# Minibinder design against an archaemetzincin family protease

The target is an archaemetzincin family Zn-dependent metalloprotease from Nitrospirota, possibly one domain of the full protein.

Target sequence: MLKKILIIPIGDIDQYILHSISQKLEKTFHDKLEIGKKIQLPQDSYDSDRKQYNSSIILQNIKPIKPTNVDLILGITDVDLFVPELNFVFGEADVSSGITIISLLRLKPEFYGETPDMKLFLERAEKEAIHELGHAYWLGHCTNPNCIMYFSNTIYDTDIKGSGFCRKCRRLLGYF

Starting minibinder sequence: MDLKGKTPQEMLRLLALDEVRQKGLPPPVFYSIDEAANAQDDRIMQARQERVLAQLDREEAEAAAENV

Backbone model:
Amino acid sequence: MLKKILIIPIGDIDQYILHSISQKLEKTFHDKLEIGKKIQLPQDSYDSDRKQYNSSIILQNIKPIKPTNVDLILGITDVDLFVPELNFVFGEADVSSGITIISLLRLKPEFYGETPDMKLFLERAEKEAIHELGHAYWLGHCTNPNCIMYFSNTIYDTDIKGSGFCRKCRRLLGYF
Amino acid sequence: MDLKGKTPQEMLRLLALDEVRQKGLPPPVFYSIDEAANAQDDRIMQARQERVLAQLDREEAEAAAENV
């Protein structure tokens, strides 16, 4: 049965970026993709000492507004995310609710003092989107370093790994 | 628990629901960074995935035997 994936922009997200990610996800998951209406960043997710937003609180704010006809949600924001145990996260997945989030902020070459590079940025954003949705499809982290489900402890780990699922992960997805 | 004939995604979901009922385990939450922070949830997910892969291997072997 086909799933329905809803992309929710959180804050003002460039439409070109949203469409690029959506197209890549359609090719990757073979499920229906829709870009939904933007929501505002929940004020209760902001931590003024960190100047970051708690991704778990954002996910909690999305859960009550998830439409009944939507199976999975990918939130996309451009602010910095954290959870209390960590200095930052690129994203977070709540597997049981099927709600995920990624931040574009640390995917930008500019964040690291590098010159703008739209191609590299979009590749990173597409990889992080696939990775977080992979968790919503009940995948854990993979030990194959070329698999999109491999760990990314730094942005350079994201650059090195592939954008596709390995054979094991494809079997778990039902993609032969 | 009967997994035969189900899709891998259905098998994963059914095993997760059974774990909640039987063991009171919360569903996993994954962070995109820090392998250690995800380690417990990854162990749970890996065990579940290995059961699904083993079931798929059995069903493929049974199907191959019936076609020979």

All structures and binding effects here were computed, and only experiments could confirm them.

## D42S, V52L and D57P

The binder carrying D42S, V52L and D57P was predicted to bind far worse than the starting design. All three positions lay in the binder's second helix, where D42 had hydrogen-bonded to target H141, V52 had rested on target L172, and D57 had formed a salt bridge with target R171. The mutant could not be placed reliably on the target. Proline removes the charge at 57 and tends to disrupt a helix, but its effect could not be separated from the others.

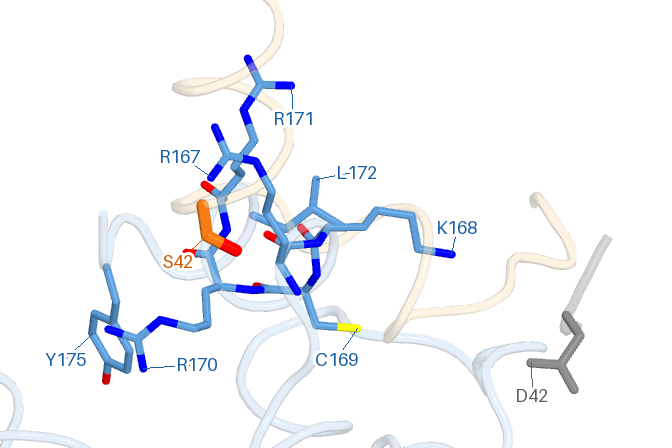
D42S, with the mutant laid onto the earlier pose and target R167 to L172 and Y175 drawn; old side chains are gray, new ones orange and target residues blue. In every panel, a dashed line is a polar contact in that particular model; a bond that most other predictions lack is treated as absent in the text.

## E35Q and M45Q

E35Q with M45Q probably made a worse binder. In the second helix, E35 had touched target F151, while M45 had lain against target W138, L139 and G140. The new contacts were uncertain. A polar amide may suit that greasy patch less well than methionine, though neither mutation was tested alone.

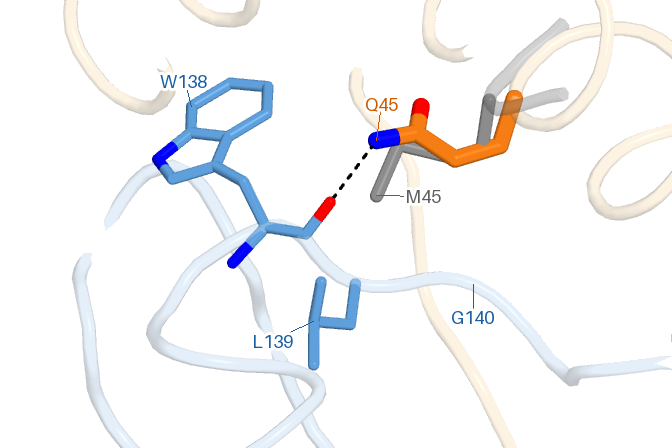
M45Q beside target W138, L139 and G140.

## E35P

For the E35P mutant, the interface was predicted to bind better. Proline kept the contact with target F151, and the binder's I33 shifted from target V89 to F90. Position 35 begins the second helix, where proline is well tolerated and can stiffen the backbone, which may explain the gain. E35P was carried forward.

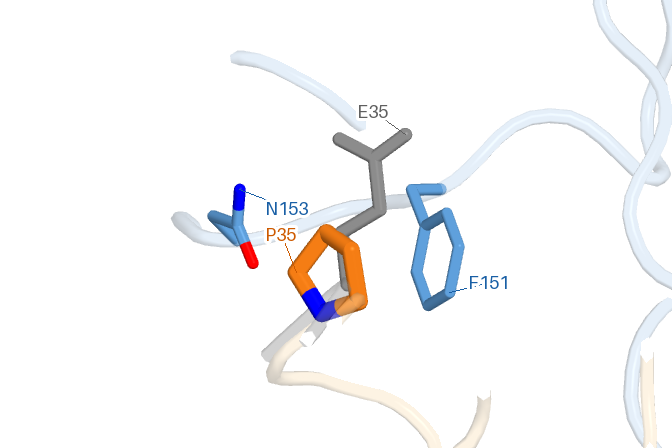
E35P with target F151 and N153.

## D34E and L53M

Under D34E and L53M, predicted binding was far worse than for the best design so far. The loop residue D34 had touched target L86 and hydrogen-bonded through its backbone to target N153. L53, in the second helix, had nestled against target K168, R171 and L172. Both replacements are conservative but longer and more flexible. With no dependable model of the complex, the cause remained open.

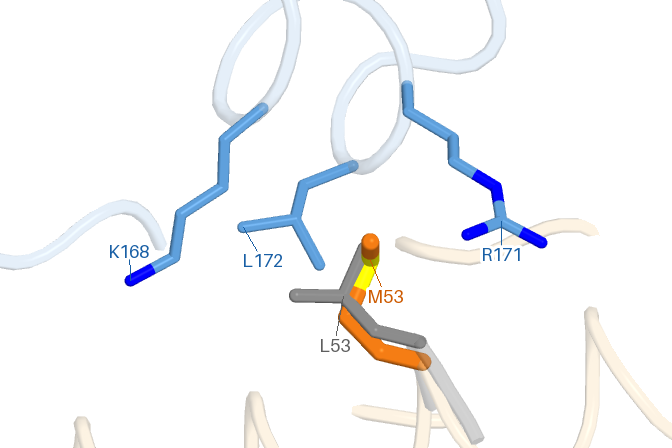
L53M among target K168, R171 and L172.

## D42E

The binder carrying D42E was predicted to match the best design so far. Like aspartate, glutamate hydrogen-bonded to both the backbone and side chain of target H141, although the binder's F30 and N38 lost touch with that histidine. The site appeared to accept a carboxylate of either length. D42 was retained.

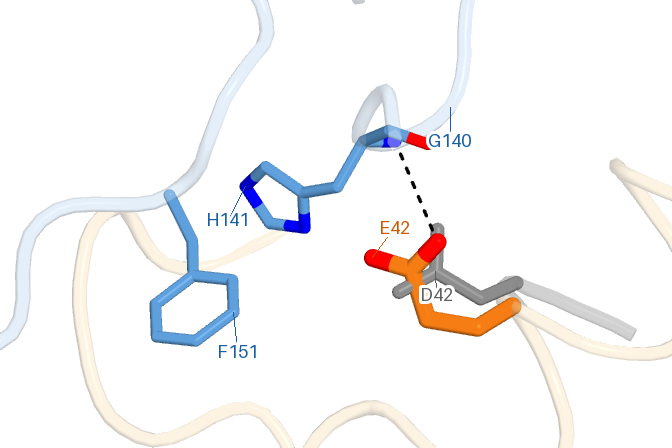
D42E near target G140, H141 and F151.

## A16M, Y31R and P35G

A16M, Y31R and P35G together probably weakened binding. In the first helix, M16 touched target W138 as alanine had. In the binder's strand, R31 gained a salt bridge with target E92 and a hydrogen bond to target S56, but gave up tyrosine's contact with target L86. G35 hydrogen-bonded through its backbone to target N153 and no longer touched target F151. The binder's S32 also gained hydrogen bonds to target E128 and E132. These polar additions may have been outweighed by lost nonpolar contact and a looser helix start.

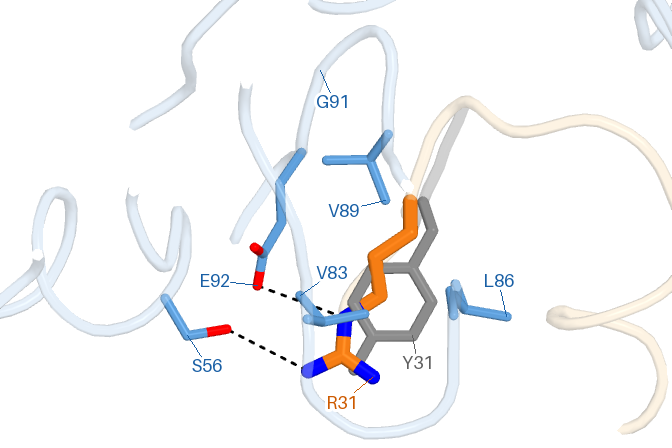
Y31R with target S56, V83, L86, V89, G91 and E92.

## P8R

For the P8R mutant, the modelled interface bound far worse. P8, at the start of the first helix, had sat against target R171, L172 and G174. No trustworthy placement emerged for the mutant. Arginine plausibly crowded a spot suited to a compact ring and brought positive charge close to target R171.

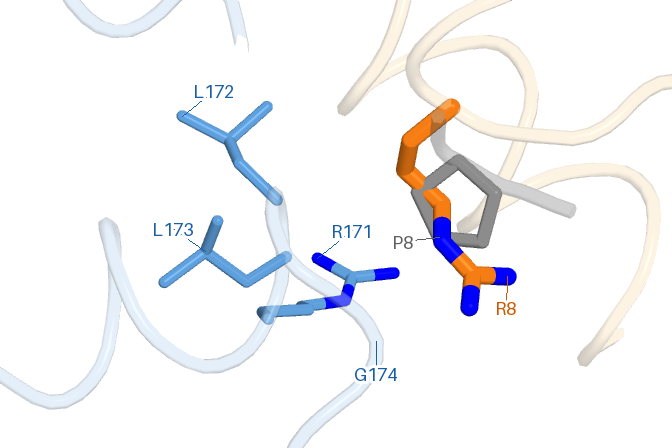
P8R next to target R171, L172, L173 and G174.

## T7S and Q46H

Under T7S and Q46H, predicted binding was better. Position 7, in the loop before the first helix, made no lasting target contact as either residue. In the second helix, Q46 had only grazed target H141, whereas H46 hydrogen-bonded to its backbone. That bond is the likelier explanation, although the mutations were not tested separately. Both joined E35P in the best design so far.

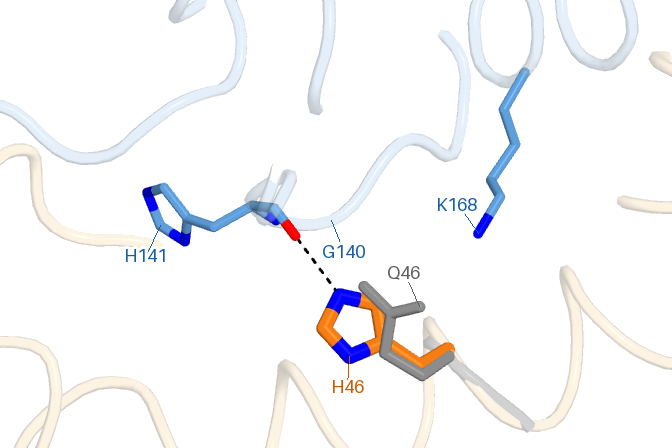
Q46H with target G140, H141 and K168.

## Q9M, L12A and Y31V

The binder carrying Q9M, L12A and Y31V was predicted to underperform the best design so far. In the first helix, Q9 had hydrogen-bonded to the backbone of target Y137 and L172. Methionine touched target K3, Y137 and W138 but could not make those bonds. A12 still reached target W138 but lost leucine's contact with target L172, and V31 traded target L86 for V89. The binder's Q49 also lost its hydrogen bond to target G140. Any of these losses could have contributed.

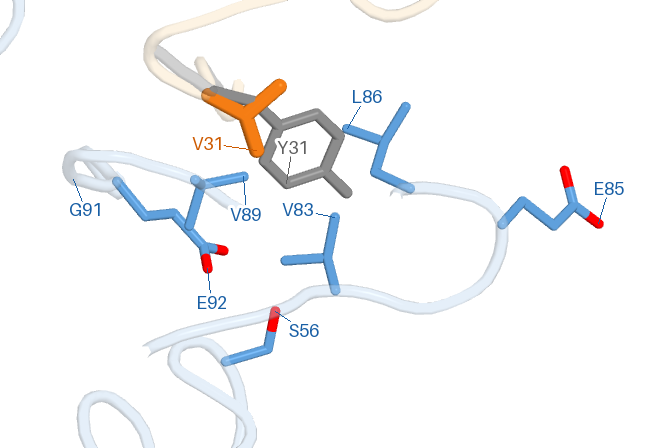
Y31V with target S56, V83, E85, L86, V89, G91 and E92.

## L12R

L12R probably made a far worse binder. Leucine had lain against target W138 and L172. Arginine left the tryptophan and hydrogen-bonded to the backbone of target Y137 and L172, while the binder's Q9 lost its bonds to the same residues. The arginine thus seemed to displace an existing anchor, while sacrificing hydrophobic contact and putting a charge in its place.

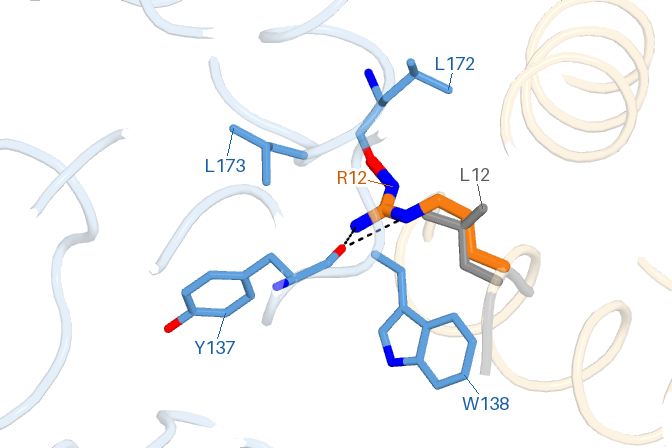
L12R among target Y137, W138, L172 and L173.

## A16D and P35I

For the mutant with A16D and P35I, the interface was computed to bind far worse. A16 had touched target W138, and P35 had touched target F151. The mutant's position on the target was too uncertain to read contacts from. Aspartate would put a charge against an aromatic ring, and isoleucine would remove proline's backbone constraint, so either could have been costly.

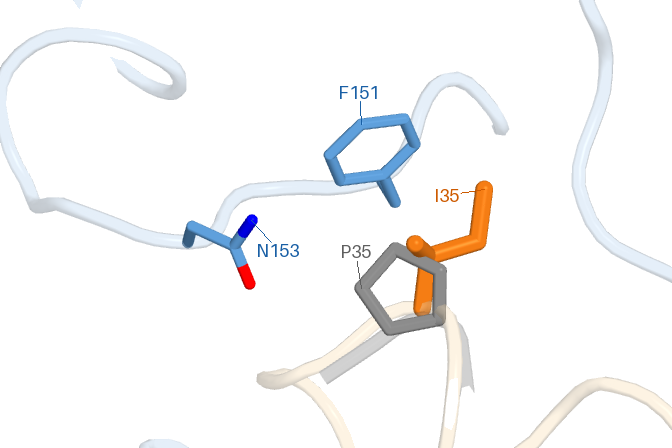
P35I beside target F151 and N153.

## F30Y

Under F30Y, predicted binding was worse. This strand residue kept its backbone hydrogen bond with target A93 and its contacts with target V95, H135, G140 and H141. The added hydroxyl found no hydrogen-bonding partner on the target, and the binder's N38 lost contact with target F151. These small differences did not clearly explain the result.

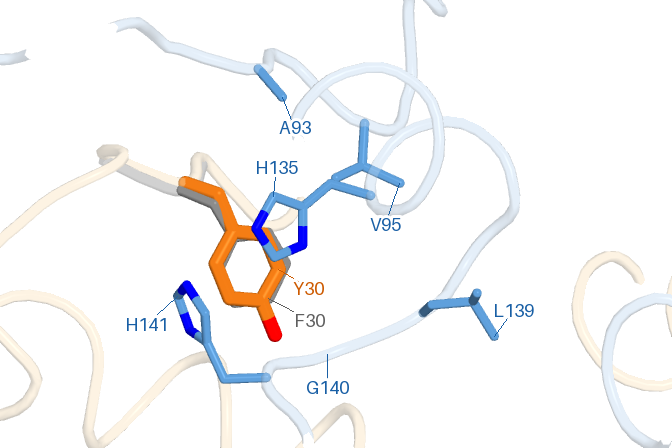
F30Y with target A93, V95, H135, L139, G140 and H141.

## L56Y

The binder carrying L56Y was predicted to bind less well than the best design so far. Leucine and tyrosine both merely brushed target R171 from the second helix, but the binder's E60 lost its salt bridge with that arginine. The bulky ring may have disturbed this pairing while adding little of its own.

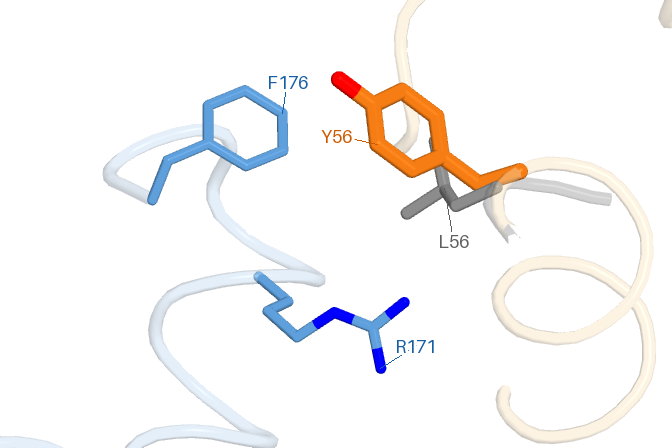
L56Y near target R171 and F176.

## R13E, S32H and D34I

R13E, S32H and D34I together probably weakened binding greatly. E13, in the first helix, touched target W138 as arginine had. In the strand, H32 made backbone hydrogen bonds with target F90 and G91, hydrogen-bonded to target E128 and S152, and reached target H131. However, I34 hardly met target L86 or N153, and the binder's I33 lost target F90 and N153. The larger histidine or the hydrophobic I34 may have shifted the loop, though no mutation was isolated.

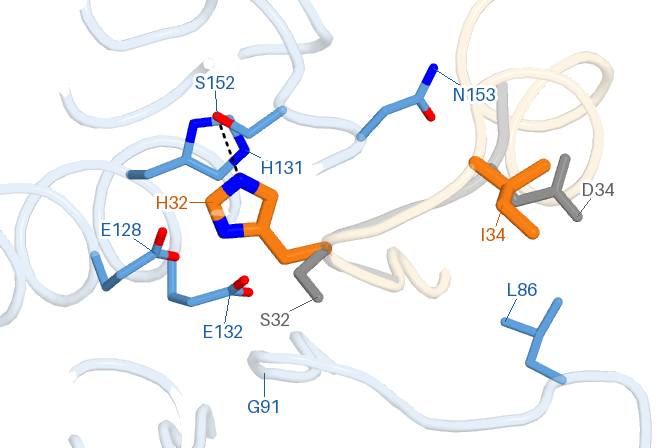
S32H and D34I with target L86, G91, E128, H131, E132, S152 and N153.

## P35V

For the P35V mutant, the interface was predicted to bind worse. Valine still touched target F151, but the binder's I33 moved from target F90 back to V89, and its N38 and M45 lost target F151 and V95, respectively. Since glutamate, proline and valine all reached target F151, proline's advantage probably lay in shaping the backbone.

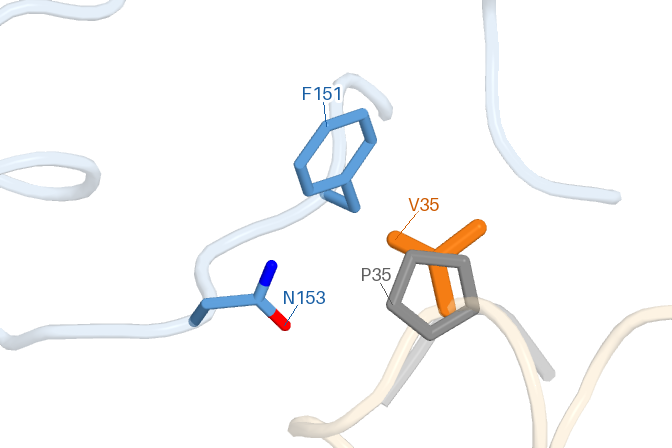
P35V with target F151 and N153.

## L53E

Under L53E, computed binding was far worse. Leucine had fitted against target L172 and the side chains of target K168 and R171. The mutant yielded no reliable bound structure. Two nearby positive charges might seem to invite glutamate, but lysine and arginine have long nonpolar stems, and covering those stems and target L172 was probably what mattered.

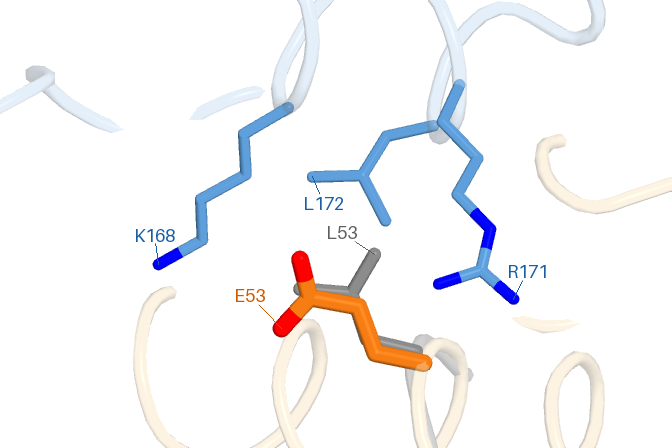
L53E among target K168, R171 and L172.

## Q9I, D34N and H46Y

The binder carrying Q9I, D34N and H46Y was predicted to fall short of the best design so far. I9 kept contact with target Y137 and L173 but lacked glutamine's hydrogen bonds. N34 stayed on target L86 without the backbone bond to target N153. Y46 lost histidine's bond to target H141 and only skimmed target K168. Hydrogen bonds disappeared at every mutated position, so the decline could not be assigned to one.

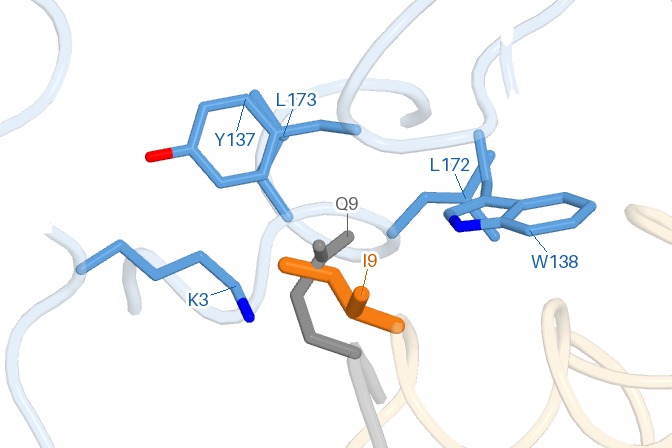
Q9I with target K3, Y137, W138, L172 and L173.

## V20I, F30Y and I33G

V20I, F30Y and I33G together probably made a far better binder. Position 20, in the first helix, stayed clear of the target. Y30 kept the backbone bond with target A93 and the contacts with target V95, H135 and H141, but lost target G140. I33 had touched target L86, F88, F90 and N153, whereas glycine made only glancing contacts. Next door, the binder's S32 exchanged its side-chain bond to target F90 for a backbone-to-backbone bond and gained a hydrogen bond to target E128. The binder's P28 also reached target W138.

F30Y alone had been unfavorable, so the gain apparently depended on one or both companions. Glycine may have let the end of the strand settle against the target. This remains an inference, especially as S32 had gained the same bonds in the weaker A16M, Y31R and P35G mutant. All three mutations were kept.

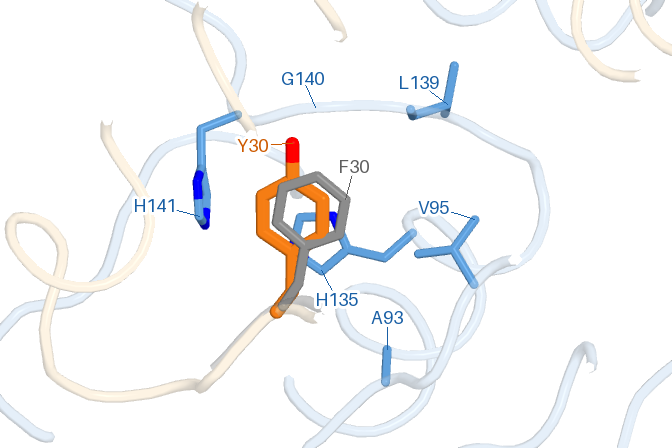
F30Y beside target A93, V95, H135, L139, G140 and H141.

## The final design

The best design overall carried T7S, V20I, F30Y, I33G, E35P and Q46H. It was predicted to bind far better than the starting design, and its interface was modelled with confidence.

Final sequence: MDLKGKSPQEMLRLLALDEIRQKGLPPPVYYSGDPAANAQDDRIMHARQERVLAQLDREEAEAAAENV

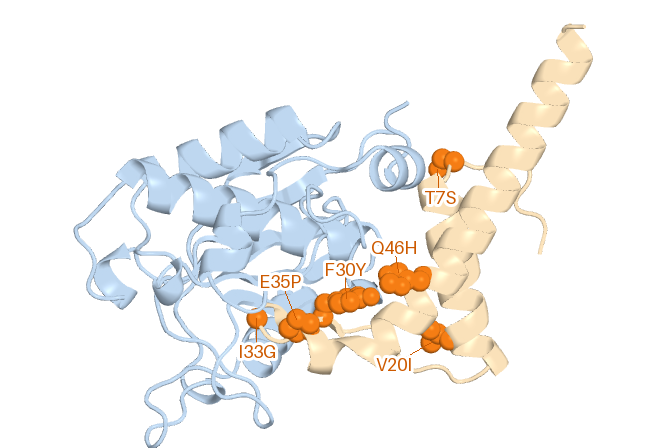
The whole final complex, with the target pale blue, the binder pale orange and side chains that differ from the start as orange spheres.

## What the target wants from a binder

The predictions favor a binder whose segment from P28 to S32 pairs, backbone to backbone, with target F90, G91, A93 and V95. The best design had aromatic residues at 30 and 31, a small serine at 32, and then glycine, aspartate and proline leading into the second helix. Proline at 35 was supported by single mutations, whereas G33 and Y30 were favored only in combination with I20.

Around target W138, R171 and L172, the predictions favor nonpolar side chains: proline at binder position 8 and leucine at 12 and 53, with weaker evidence for alanine at 16 and methionine at 45. Polar groups fitted where they had specific partners. These were binder Q9 with the backbone of target Y137 and L172, an acid at 42 and histidine at 46 with target H141, Q49 with target G140, and D57 and E60 with target R171.

The clearest things to avoid are charges at binder positions 8, 12 and 53, even when a polar partner lies nearby. Replacing proline at 35 or placing tyrosine at 56 was also disfavored. Extra hydrogen bonds did not reliably improve predicted binding when they came at the expense of existing contacts.